A tryptophan on a β-strand is the most distinctive residue of this site on the target, a DUF1292 domain-containing protein from Negativicutes. The binder was a nanobody (VHH), numbered sequentially along its chain. All structures and binding outcomes here were computed, not measured.

Target sequence: MKVRYIGPNQGVDAFTSNKIYAVVGVKVPWIKIIDDSGEDYVYLINEPRLLDSEVSGKFEIVEDDENGTLKKAFDEAKKWANPN

Starting nanobody, the first lead: QVQLVESGGGLVQTGDSLRLSCAASGRTSSIYDMGWFRQAPGKERELVAAISSDGSKIYYADFAKGRFTISRDNAKNMLYLRMSSLKPEDTAVYYCAAPVLVPVGGTARLYLYWGQGTQVTVSS

In silico complex, binder last:
Amino acid sequence: MKVRYIGPNQGVDAFTSNKIYAVVGVKVPWIKIIDDSGEDYVYLINEPRLLDSEVSGKFEIVEDDENGTLKKAFDEAKKWANPN
Amino acid sequence: QVQLVESGGGLVQTGDSLRLSCAASGRTSSIYDMGWFRQAPGKERELVAAISSDGSKIYYADFAKGRFTISRDNAKNMLYLRMSSLKPEDTAVYYCAAPVLVPVGGTARLYLYWGQGTQVTVSS
């Protein structure tokens, strides 16, 4: 499973604009990604940023699995962003 | 370090109510969002409900809507799940989970921390 980060660079070693990242776990509303540091960390699916960053980018699905795990997770995460 | 400890599980009957608690301790200022997950025997761990750091955003899985209420008390570092109208299919180990800020290299990152779980058993 893979996503593309779209937005401003996040920190020195978190996300680079337009770079593709491997997804190693999904627990809505959170996603576990191997970021630019080479280690796996947790981010909000619909608000990918370091917590001290004022600006968020977004993820775009590049590669999903046969069960559509990312598609389902992204659809469910929309409920988190707009409760009620 | 951060520790999450669940309590309030037990054996109850169909239709009963139960309140789960999760006590957070340690570097609790590093805790942001929190959630409840559950795992039934032979199944994967699934989201039950999640709540944002300031409580302004709440999410429920479809099976929990109308029956379960998530809440948090940041002054006491507590997370709650009030469960009502319990059914046998709600039988599971219930886990508290939170992304926790840890320093890594030149920045801070989030790790997802888990409690040990509390068993809920709903008899017919």

## Step 1: CDR3

Following P99D+R109K, the binder was predicted to bind less tightly than the current lead. Neither design had a reliable pose, so contacts could not explain the drop.

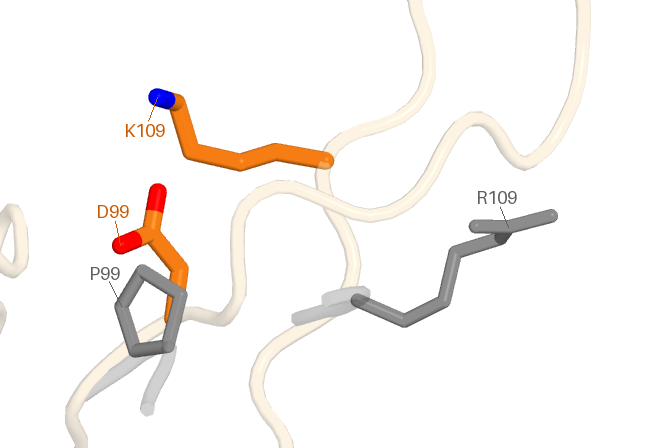
P99D+R109K, old binder overlaid on the new pose, with old side chains gray and new ones orange; target residues, blue elsewhere, are too distant to draw. Here and below, any dashes link polar atoms that lie close in one sampled model; the description keeps to bonds found in a majority of the models.

## Step 2: CDR1 and CDR3

Relative to the current lead, Y32D+P99D was predicted to bind worse. Again no pose settled. Both variants so far shared P99D, but neither isolated it.

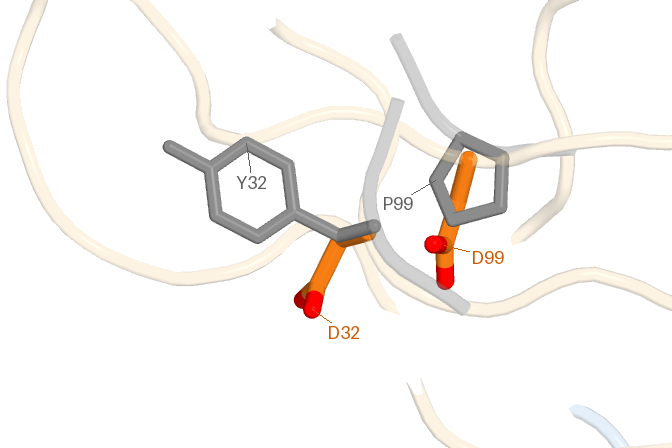
Y32D+P99D, old binder overlaid on the new pose, with no target residue near enough to draw.

## Step 3: CDR3

With T107H+Y111K in place, the binder outperformed the current lead in prediction and replaced it. A defined pose emerged, with H107 against target L50. K111 formed a salt bridge with target D40, hydrogen-bonded to its backbone and lay along target Y41. Lysine plausibly suited this spot by offering both a charge for the acid and a hydrocarbon stem for the ring.

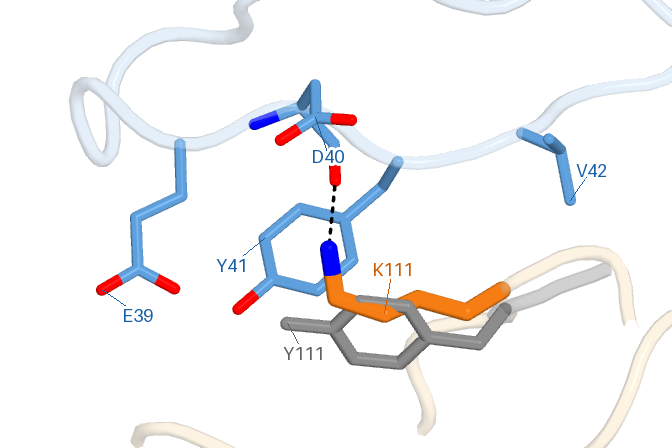
Y111K beside target E39, D40, Y41 and V42.

## Step 4: CDR2 and CDR3

The S56R+L112Q mutant was expected to bind less avidly than the current lead, and its pose became uncertain. S56 had only grazed target N82, whereas L112 had rested on target K27 and W30. A polar amide may have been a poor substitute for leucine against the tryptophan.

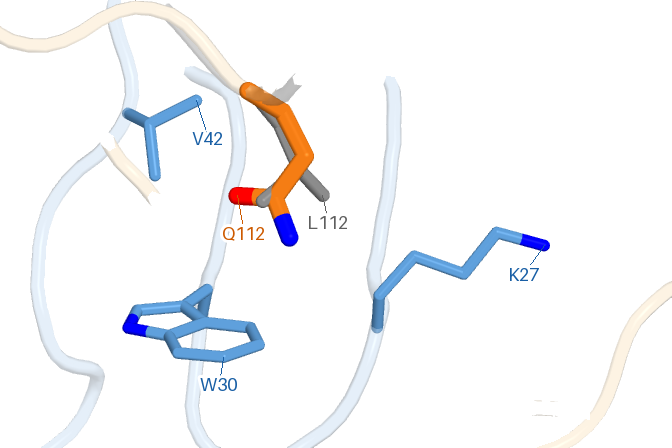
L112Q near target K27, W30 and V42.

## Step 5: CDR1 and CDR3

Following M34Q+G106L, predicted binding tightened, and both edits were kept. Q34 brushed target W30 as methionine had, while L106 reached just to target V12, where glycine had no lasting contact. Such light contacts did not explain the gain.

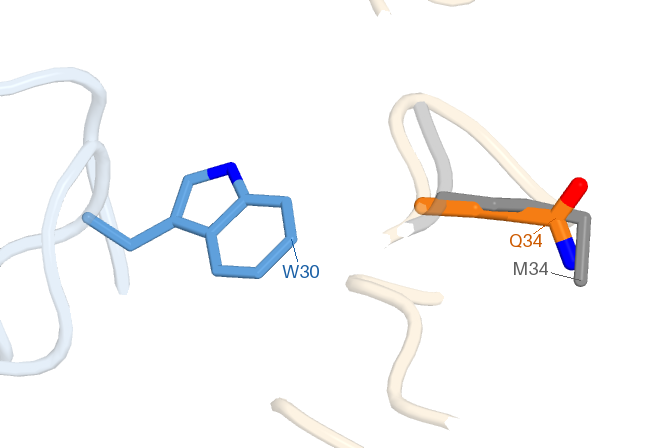
M34Q near target W30.

## Step 6: CDR2 and CDR3

Relative to the current lead, K57R+R109K was predicted to bind about the same, and was not kept. R57 turned marginal contacts into a salt bridge with target E47 and packing on target W80. K109 preserved arginine's salt bridges to target D13 and D35 but lost target A14 and Y43, while binder H107 lost target G11 and D52. Gains and losses may have cancelled.

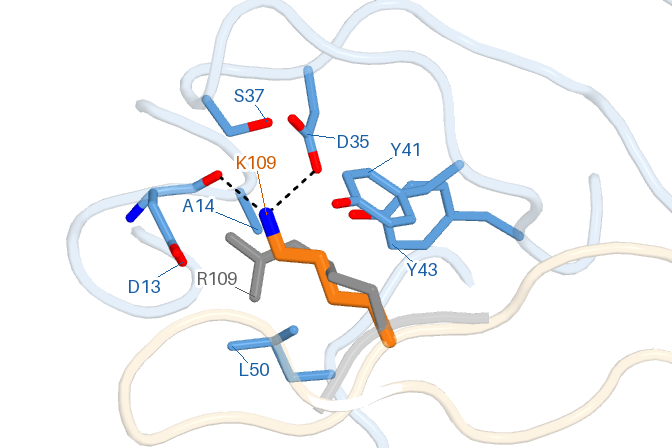
R109K among target D13, D35, Y41, Y43 and L50.

## Step 7: CDR1 and CDR3

With G35Y+K111Y in place, the binder fell far short of the current lead in prediction, and no dependable pose remained. Restoring tyrosine at 111 removed the charge paired with target D40, a likely cause. However, a bulky ring had also replaced G35, which had skimmed target W30.

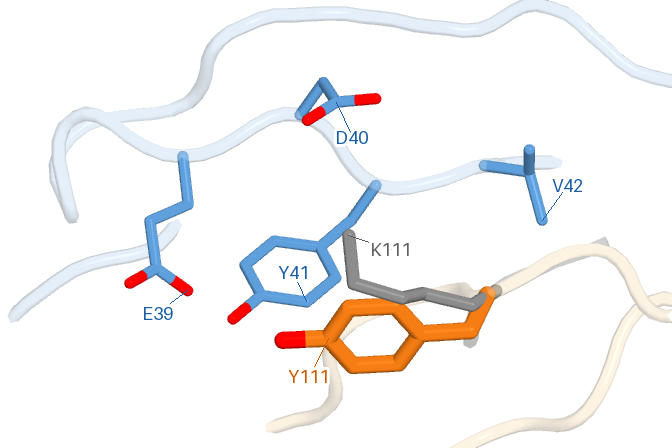
K111Y overlaid on the earlier pose, near target D40 and Y41.

## Step 8: CDR3

The V104Y+H107L mutant was expected to bind about as avidly as the current lead, which stayed. Y104 lost valine's contact with target Y41. L107 gave up histidine's hydrogen bond to target D52 and its packing on target G11, and only brushed target L50. These contacts therefore seemed dispensable.

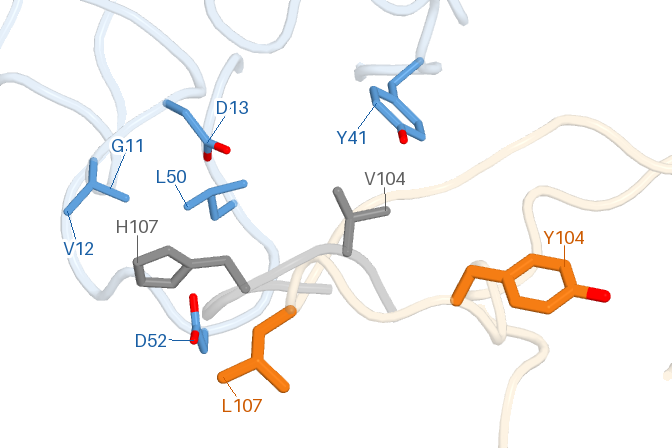
V104Y+H107L near target G11, Y41, L50 and D52.

## Step 9: CDR1 and CDR3

Following D33E+L101F, the binder was predicted to bind less tightly. The longer E33 kept aspartate's contact with target W30, added a hydrogen bond to it and reached target L44. F101 met target L51 as leucine had. Pushing a charge toward hydrophobic residues may have cost more than the new bond returned, though neither edit was isolated.

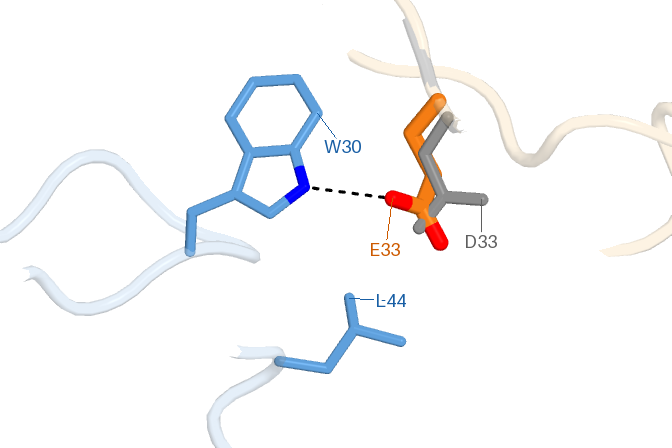
D33E beside target W30 and L44.

## Step 10: All three CDRs

Relative to the current lead, Y32I+S56F+P99I had weaker predicted binding. I32 and I99 retained their predecessors' contacts with target L51 and W30, respectively, while F56 lost serine's faint touch on target N82 and P83. Binder L112 also slipped off target W30, which may have mattered more.

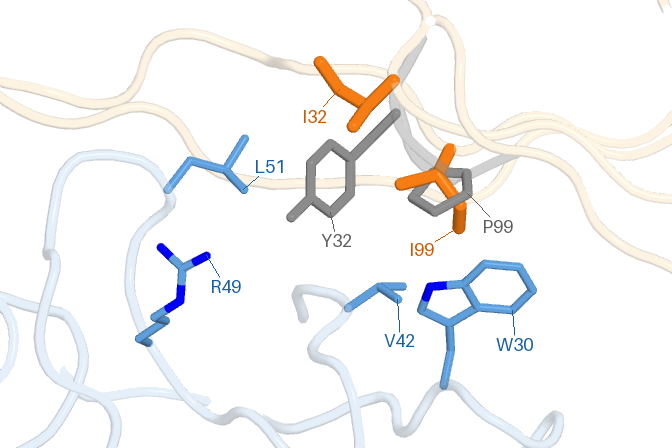
Y32I+P99I near target W30, V42, R49 and L51.

## Step 11: CDR2 and CDR3

With K57F+A97G in place, the binder underperformed the current lead in prediction. F57 settled against target W80 and P83, a closer fit than lysine's. But G97 lost alanine's slight contact with target W30, and binder D33 and F37 came away from target W30 and K27, respectively. Loosening this patch may have outweighed the new aromatic contact.

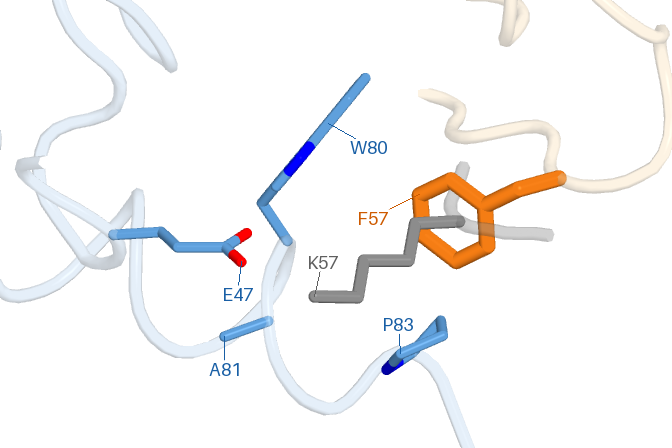
K57F near target E47, W80 and P83.

## Step 12: CDR2 and CDR3

The K57F+L110I mutant was expected to bind far less avidly than the current lead, and had no credible pose. L110 had made a backbone-to-backbone hydrogen bond with target V42 and leaned on target L51. Since K57F had retained a pose in step 11, suspicion fell on isoleucine, whose branch near the backbone may have disturbed that pairing.

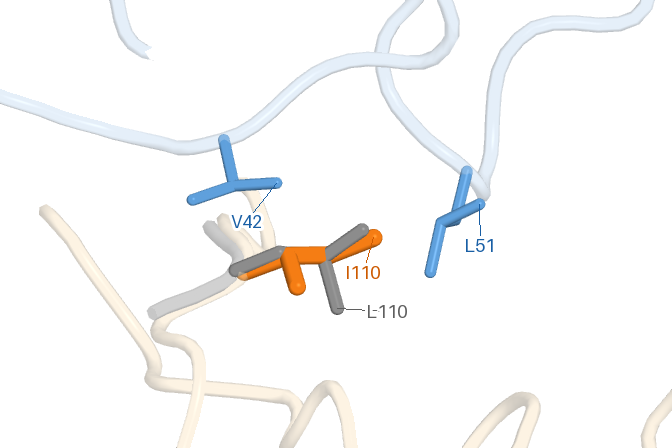
L110I near target V42 and L51.

## Step 13: CDR1 and CDR3

Following Y32K+H107N, predicted binding stayed about level, and the current lead stood. K32 lay against target L51 as tyrosine had. N107 kept target L50 but lost target G11 and the hydrogen bond to target D52, again suggesting a tolerant position. Binder D33 also left target W30.

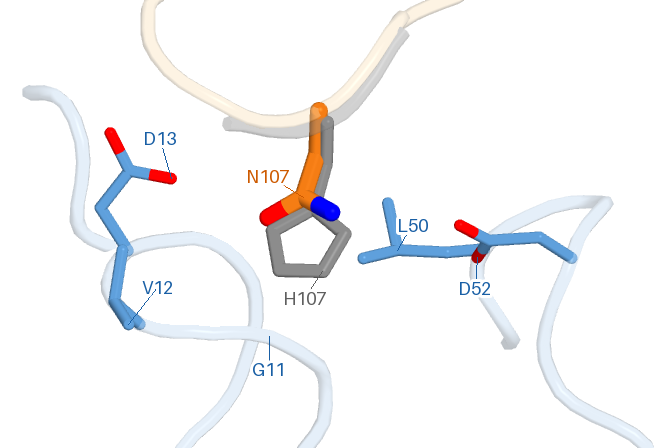
H107N near target G11, L50 and D52.

## Step 14: CDR1 and CDR2

Relative to the current lead, G35Y+I51W+I58S had about the same computed affinity, and was set aside. Y35 filled space against target P29 and W30, hydrogen-bonding to the latter. Binder L110 gained contact with that tryptophan, while binder D33 and F37 lost it. W51 and S58 shed faint contacts with target W80. Because tyrosine was tolerated at 35, K111Y became the likelier culprit in step 7.

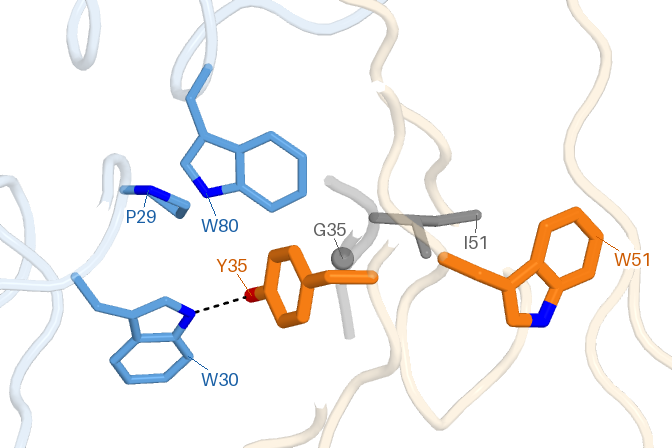
G35Y+I51W near target P29, W30 and W80.

## Step 15: All three CDRs

With D33S+S53K+R109K in place, the binder outperformed the current lead in prediction and succeeded it. S33 sat more loosely against target W30 than aspartate had, and binder L110 gained contact with that ring as binder F37 lost it. Position 53 still had no stable contact. K109 held the salt bridges to target D13 and D35, but not the hydrogen bond to target Y43. Removing an acid beside the tryptophan may have helped, consistent with step 9, but no edit could be credited alone.

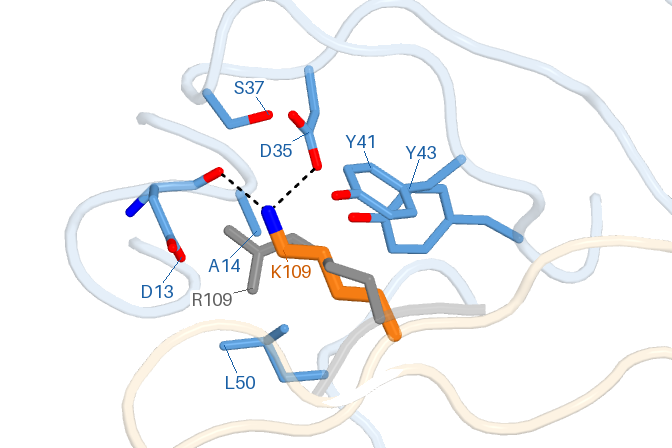
R109K among target D13, D35, Y41, Y43 and L50.

## Step 16: CDR2 and CDR3

The Y59D+P99R mutant was expected to bind more avidly than the current lead, and was carried forward. D59 kept tyrosine's contact with target W80 and added hydrogen bonds to target N84, the last residue of the chain. R99 kept proline's contact with target W30, extended to target V42 and bonded to the backbone of target N84. Binder K57 also bonded to the backbone of target N82, and binder F37 regained target W30 as binder L110 left it. Together, the polar side chains seemed to secure the target's tail.

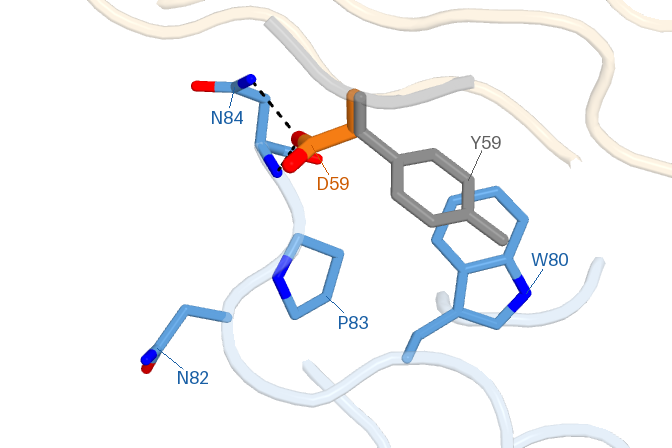
Y59D, old binder overlaid on the new pose, near target W80, N82, P83 and N84.

## Step 17: CDR2 and CDR3

Following S56P+A108L, predicted binding tightened, and this variant became the current lead. Position 56 remained off the interface, and L108 grazed target L50 and L51 as alanine had. Binder H107 regained target G11, while binder K57 eased off target N82. Proline may have stiffened CDR2, but the contacts offered no clear explanation.

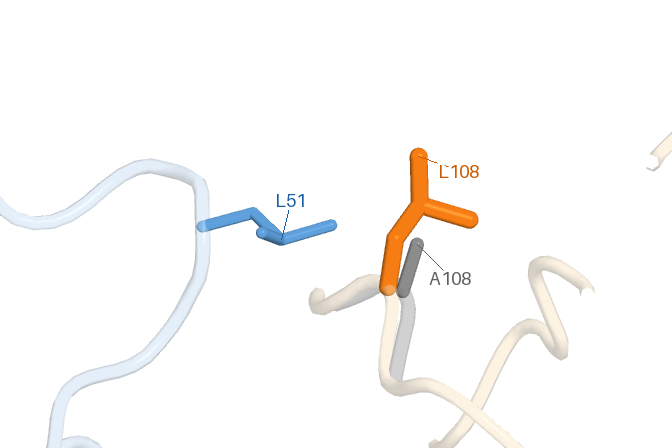
A108L near target L51.

## Step 18: CDR1 and CDR2

Relative to the current lead, Y32F+S52T was predicted to bind far worse. F32 met target P29 and W30, whereas tyrosine had met target L51. T52 lost serine's backbone hydrogen bond to target N84, and binder F37 left target K27. These small chemical changes apparently shifted the pose, and either could have been responsible.

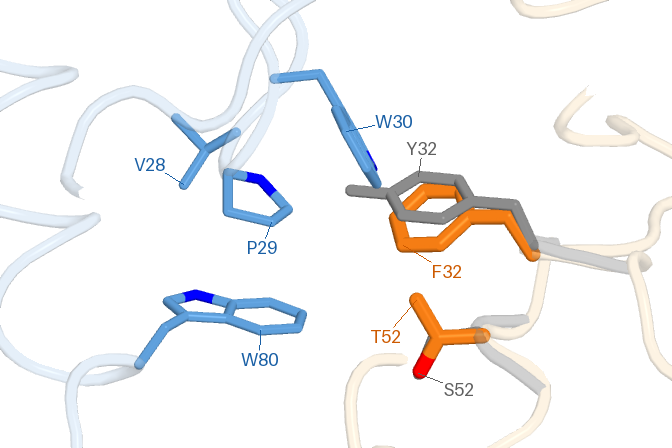
Y32F+S52T, old binder overlaid on the new pose, near target P29, W30 and W80.

## Step 19: CDR2 and CDR3

With D59N+L101F+K109R in place, the binder fell far below the current lead in prediction and lost its defined pose. D59 had bonded to target N84, L101 had skimmed target L51, and K109 had bridged target D13 and D35. Earlier designs held a pose with F101 or R109, which suggested, without isolating it, that the charge at 59 mattered.

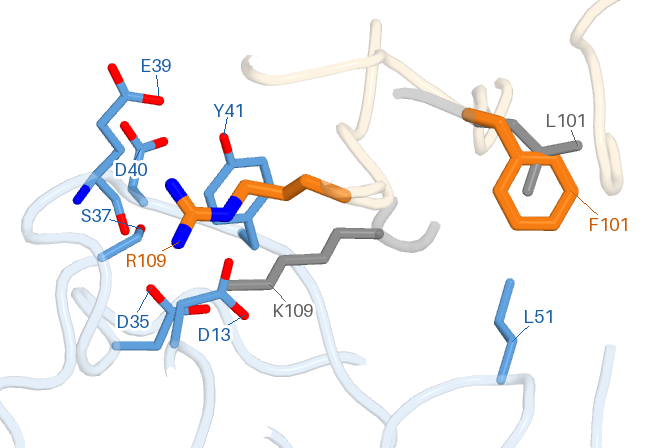
L101F+K109R overlaid on the earlier pose, near target D13, D35, Y41 and L51.

## What the target wants

The step 17 design was the best overall, with a confident modelled interface and far better predicted binding than the start.

Final sequence: QVQLVESGGGLVQTGDSLRLSCAASGRTSSIYSQGWFRQAPGKERELVAAISKDGPKIDYADFAKGRFTISRDNAKNMLYLRMSSLKPEDTAVYYCAARVLVPVGLHLKLKLYWGQGTQVTVSS

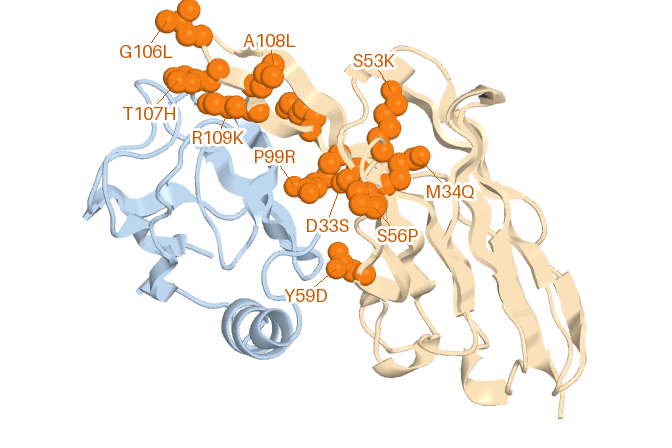
The final complex, target pale blue and binder pale orange, with side chains changed from the start as orange spheres.

The predictions favored a CDR3 that combined positive and hydrophobic side chains: lysine or arginine at 109 for target D13 and D35, leucine at 110 along target V42, lysine at 111 for target D40, and leucine at 112 on target W30. Binder F37, A97 and R99 completed the cover over that tryptophan. At the target's tail, they favored hydrogen bonds to N84 from binder D59 and R99 and from the CDR2 backbone, including S52. Binder positions 104 and 107 appeared forgiving.

Edits to avoid, each seen only alongside others, were those removing the charge at 111 or 59, placing β-branched residues at 110 or 52, making 112 polar, or lengthening the acid at 33. Extra bulk or an added contact did not reliably improve predicted binding.